Client: A loop tryptophan stands out at this site on retinol dehydrogenase 13 from Actinomycetes, with two helices of my 70-residue minibinder against it.

The target: MSLLSKFRPAPSPPMDLDPEKTGRTWLITGATNGIGRELARMVAAPGRRMILPARSLERAEELASELRESGAEVDIVKLNLAHLSSVHEAAAAVRALGTDIDVMVNNAGAVTGRRVLTDDGFERILATNFLAPFAFTNLLADLVTGRIVITGSHSHKKGHVDIGDPHFEHRKWSFPVAYSQSKLADQMWATALQKRLDDAGRGVSVLTAHPGWAHTNIQNASGVPPVDTALDFVSAQFAGTSREGAMPLLEASAGYYPALTYLGPDGWLDMWGAPGVHEASALSLSEKATDRVWELGVRETGTDLPF

The starting binder: LFDLDGNVDEVIKELTMQATINGLSLQQYLMMLYMMADERAKKGDKDSKELKDQIEKLPEFQKAMEQQKQ

Here is the predicted structure of the unmutated complex.
């Protein structure tokens, strides 16, 4: 028995992924690699329509060809989460497809090893992990019929959202603080979104899911040269597979859970094992605190729900 | 396996980023890697032995081990 099998239990049994039961039309950001790609592979089927917003149209087309061989209909839309103008263009392109969206999965994100501002003046981690997905979702929310899923992280439990200085203009930037802020903002966004969907009488559920221990490629994000192949070797030996990391996201997208359920691996340190239900932080569930994060999102992006 | 000559700060930075992404403190991440490498090293895996020895040299790991003794 290998060490890896000792720490990486078998994946959950397959769910019934019939498009008539789990939604015909899925939109998945971040599908060209990693856990988003495994999610797309698992749900591609005859009768499924898949909308893939992607930064690299070439990589998206490579995936689309594979998914079409599985019987799925696939539409590709250019999306760069680092630019609000691209978010608006992508939303318009999705709307022009003339379809509702049964499941919308906000999985794309990025990291940097230093403080970087986007052309919109946003700190890059907050921009790509929270503000841009917030805007993209608002622009498409009237098309969503079933679920909105947001990729989370246990890092949200250590986060703080600084409403007055979210871009680190007057405080020290560090990766743990910036990343954890963005992931807490995502959990708080989910709560505030669900409240607003309910207030509007929409039958749409918001769920969050984290992948557990997964290797994340931090290319171009840090400005720090790749450290060495030993770290990559260790990550390959001990981290979960992208398929295992995609399972909580699949459960959130297609499983039977109440709104605002937070899913993740239920094994050792919440890093491995079959998907299970976890507790989000109390702060991320506070109506008052999450309303302030919603207002931050509106202020920074100029977008709000269309209803 | 890590290049510790002249690169320790960069190694710690990368390990911290990986720990954070996975929702762990650096100390938790290092301890987990250490335990897994030690288990494989006990079974004769030379690369895991080298990784274990490299982790032992990291100042942040040494600090974490001292704190747990207290």

Consultant: That is the target's W213. All structures here are predicted, and the binding outcomes are computed from them, not measured. Changes always name binder residues; the partners they touch are the target's.

Client: The first step is M17S, in helix 1, where methionine lies against target F175 and I218.

Consultant: Predicted affinity falls sharply. The model finds no reliable placement for the binder, perhaps because serine is too short and polar to cover that hydrophobic patch.

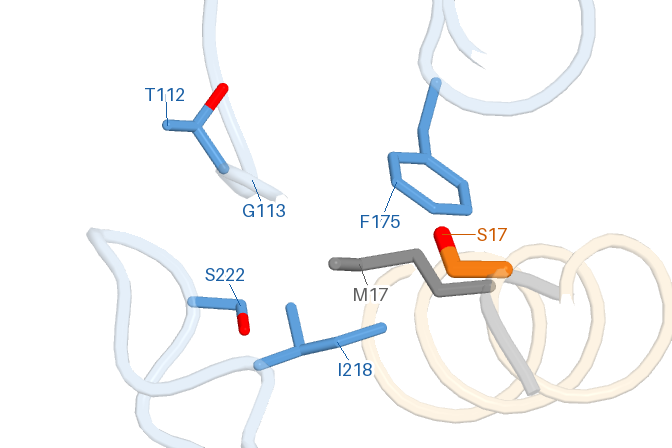
M17S near F175 and I218, with the old side chain gray, the new one orange and target residues blue. Only one of the repeated predictions is pictured each time, with dashes for its possible hydrogen bonds; some don't hold up in repeat predictions, and the text doesn't count them.

Client: What about E14A? That helix 1 glutamate touches target V227 and L231.

Consultant: It is expected to help, and becomes the parent sequence, the base for further changes. Alanine keeps L231, and binder T16 reaches target P176, although binder Q18 and N22 lose hydrogen bonds. Removing a charge from a nonpolar surface probably outweighs that loss.

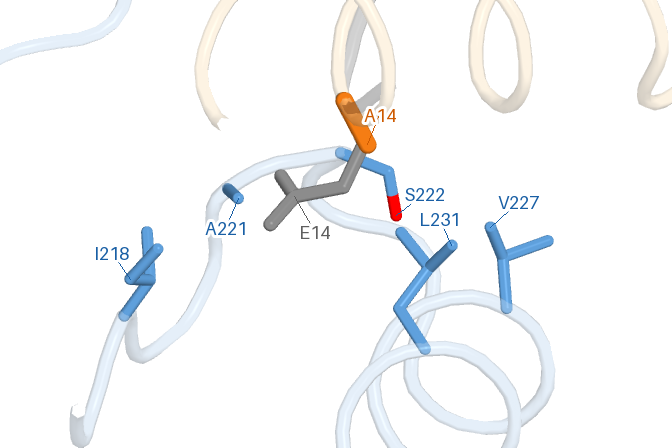
E14A beside target V227 and L231.

Client: Next, I21Y with R40W. I21 meets target F175, Y179 and I218, and its backbone bonds to S153. R40, in helix 2, hydrogen-bonds to Q237 and touches F238.

Consultant: The pair scores far below the parent sequence, with no dependable complex. Tyrosine may crowd its pocket, or tryptophan may forfeit the Q237 bonds; the effects cannot be separated.

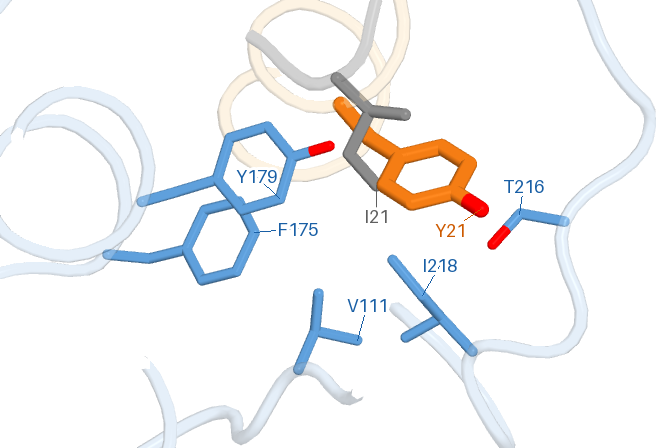
I21Y among target F175, Y179 and I218.

Client: And E10R, L33M and M36Q? E10 touches target V224. In helix 2, L33 meets W213 and V234, and M36 meets W213, F238 and W272.

Consultant: Together they are expected to hurt. R10 adds target S222, but M33 loses V234 and Q36 keeps only F238. Thinner coverage of the aromatic cluster is a plausible cause.

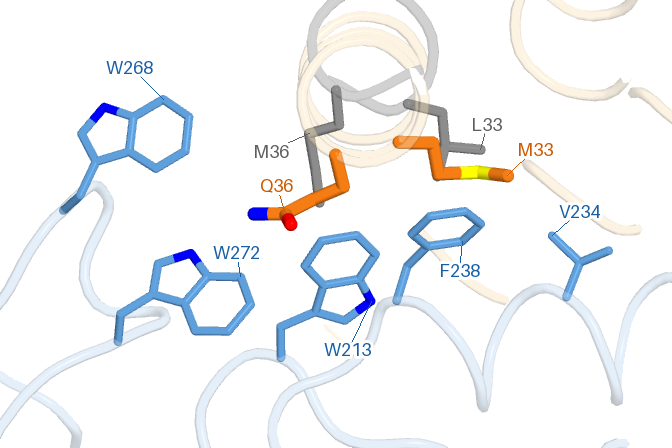
M36Q and L33M with target W213, V234, F238 and W272.

Client: How do L1M, T20K and I21K fare? The terminal L1 touches target F233, T20 rests on F175, P176 and Y179, and I21 shares those two rings.

Consultant: By the model, this variant is far less likely to bind, and its position is unresolved. Burying lysines against the rings is probably costly, though no change is isolated.

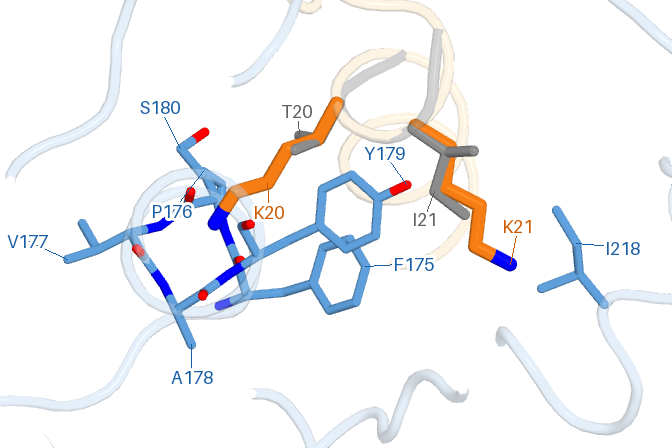
I21K and T20K, laid onto the earlier design's pose, near target F175, P176 and Y179.

Client: Now K13Y, S48L and L51I. K13 bonds to the backbone of target G113. In helix 3, S48 grazes F238, while L51 touches V234 and F238.

Consultant: Predicted affinity rises, and all three join the parent sequence. Y13 bonds to the backbones of target G113 and F175, L48 covers F233, Q237 and F238, and I51 retains V234. The added hydrogen bond and the new nonpolar contact could both contribute.

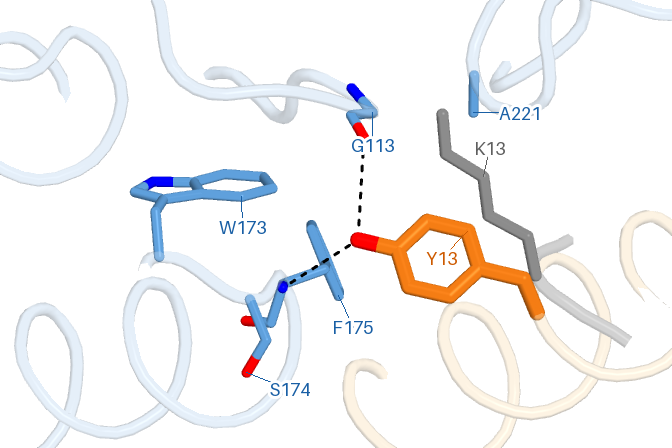
K13Y near target G113 and F175.

Client: What of M35L with M36V? M35 only brushes target W268, whereas M36 reaches the target's L4, W213, F238, W268 and W272.

Consultant: These are expected to reduce affinity. L35 finds target L3, and V36 touches target L4, F7 and F238 but none of the tryptophans. Valine may lack the reach.

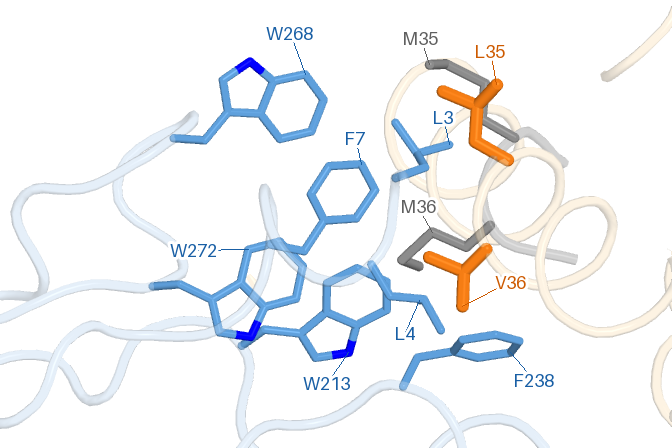
M36V and M35L with target L3, F238, W268 and W272.

Client: Take V11Q, Y13A and K43Y. V11 sits on target V227, Y13 bonds to G113 and F175, and K43 has no consistent partner.

Consultant: This step scores below the parent sequence. Q11 still meets V227, while neither A13 nor Y43 holds a lasting contact. Losing the tyrosine's bonds may matter, as may placing an amide against valine.

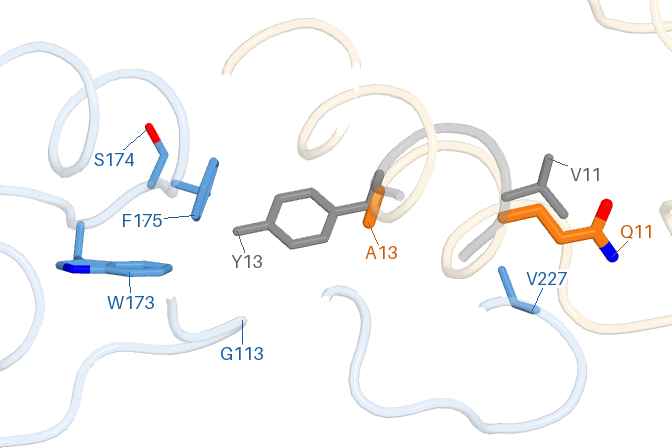
Y13A and V11Q with target G113, F175 and V227.

Client: And M36I alone, replacing the methionine among the target's tryptophans?

Consultant: Predicted affinity falls. Isoleucine keeps target L4, W213 and F238 and adds F7, but loses W268 and W272. Hydrophobicity alone seems insufficient: a long, flexible chain apparently fits between these rings better than one branched near the backbone.

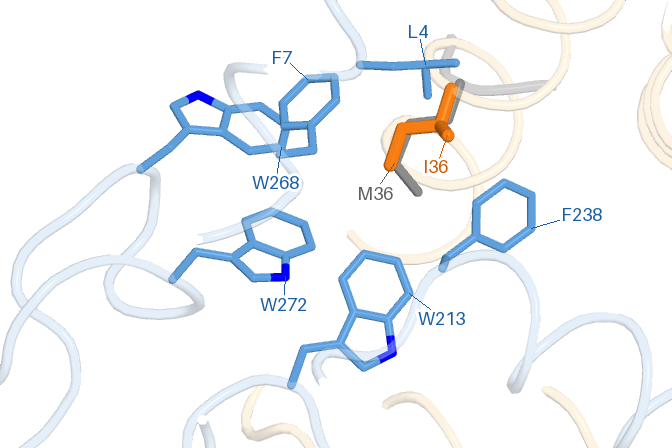
M36I amid target W213, F238, W268 and W272.

Client: What happens with N7Y and Y29F? Loop residue N7 skims target V224 and V227, and Y29, in helix 2, leans on W213.

Consultant: The pair is expected to enhance affinity, so both enter the parent sequence. Y7 lies across target V224, P226 and V227, binder L4 gains P226 and A230, and F29 stays on W213. A ring covering that nonpolar patch is a reasonable explanation, but removing the hydroxyl at 29 may count too.

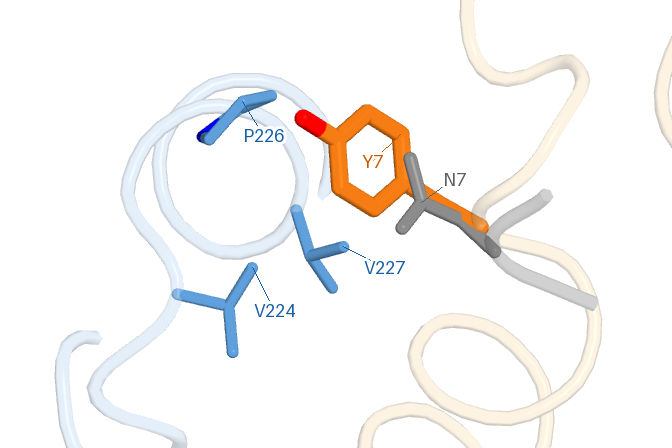
N7Y against target V224, P226 and V227.

Client: Consider Y13M, L15F and L24P. Y13 bonds to target G113, L15 touches L231, and L24, in the loop after helix 1, meets L269 and M271.

Consultant: That combination scores far below the parent sequence. M13 loses the hydrogen bond, F15 keeps L231, and P24 retains only M271. Binder T20 also loses its backbone bond to target S155. Proline might distort the loop, though the blame could be shared.

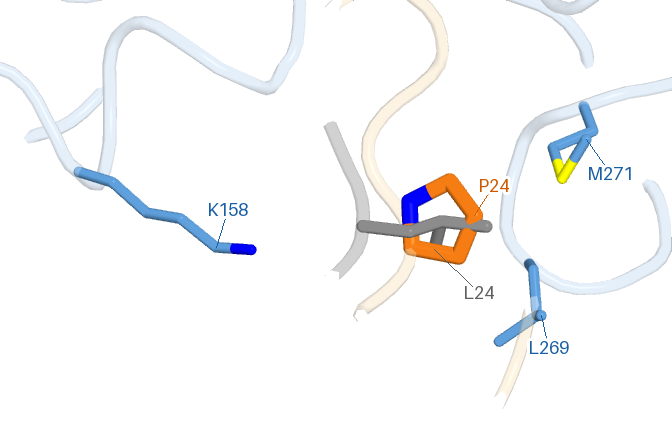
L24P near target K158, L269 and M271.

Client: How about Y13D, T20K and M36F? Y13 engages target G113; T20 touches F175, P176 and Y179; M36 touches F238, W268 and W272.

Consultant: Predicted affinity drops steeply, leaving no trustworthy arrangement to inspect. New charges on helix 1 or a rigid ring at 36 could each be responsible.

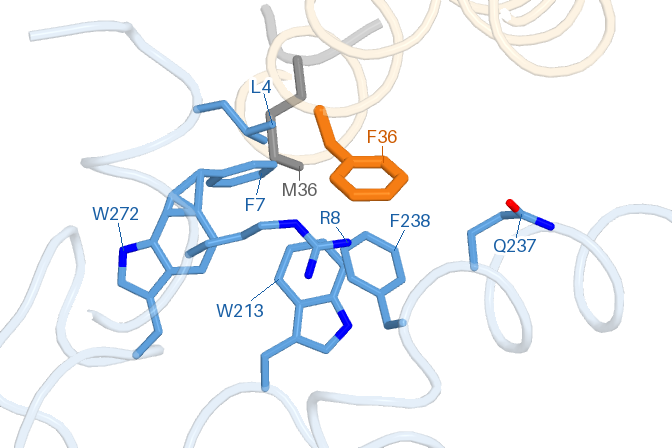
M36F beside target W213, F238 and W272.

Client: Then M17E, R40N and L48A? M17 contacts target G113 and F175, R40 bonds to Q237, and L48 rests on F238.

Consultant: They are expected to hurt greatly. E17 keeps only F175, N40 loses the Q237 bond, and A48 has no regular partner. Charge against a nonpolar ring and shorter reach elsewhere are both likely penalties.

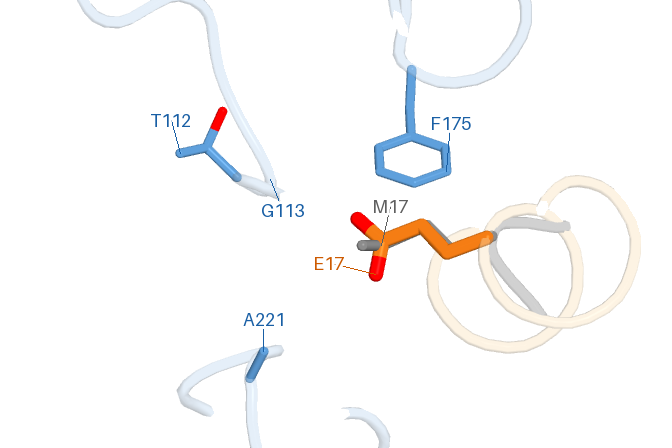
M17E near target G113 and F175.

Client: And N22L with D47M? N22 touches target W213 and M271, and D47, in helix 3, touches F233.

Consultant: Predicted affinity is essentially unchanged, so the parent sequence stays. Both new side chains keep the same partners, and the contacts do not explain why greater hydrophobicity brings no gain.

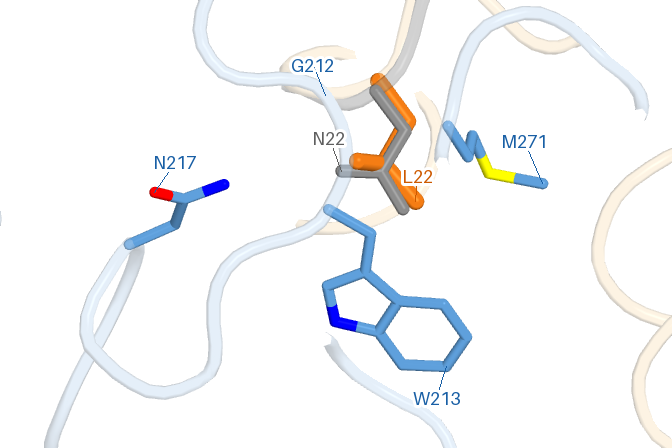
N22L beside target W213 and M271.

Client: Which design comes out best overall?

Consultant: The one carrying N7Y, K13Y, E14A, Y29F, S48L and L51I. It scores far above the start, with a confidently predicted interface.

Its sequence: LFDLDGYVDEVIYALTMQATINGLSLQQFLMMLYMMADERAKKGDKDLKEIKDQIEKLPEFQKAMEQQKQ

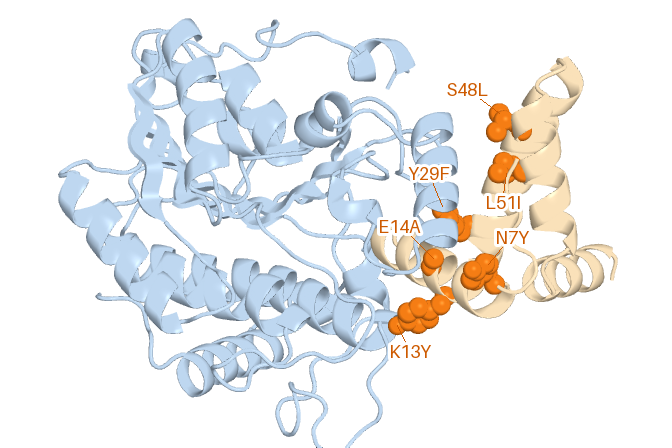
The final complex, with the target pale blue, the binder pale orange and side chains that differ from the start as orange spheres.

Client: So what does this target want from a binder?

Consultant: The predictions favor a broad nonpolar face with a few hydrogen bonds. On helix 1, binder M17, T20 and I21 cover the patch around target F175 and Y179, with a small, uncharged residue at 14 beside L231. On helix 2, hydrophobic F29, M32 and L33 surround target W213, flexible methionine at 36 reaches W268 and W272, and R40 bonds to Q237. Tyrosines at binder positions 7 and 13 and aliphatic side chains at 48 and 51 extend the interface, although their support comes only from combined changes.

The clearest things to avoid are serine at 17 and isoleucine at 36, each expected to hurt on its own. Combined steps also caution against charges at 17, 20 and 21, bulky rings at 21, 36 and 40, proline at 24, and shortening 13, 40 or 48.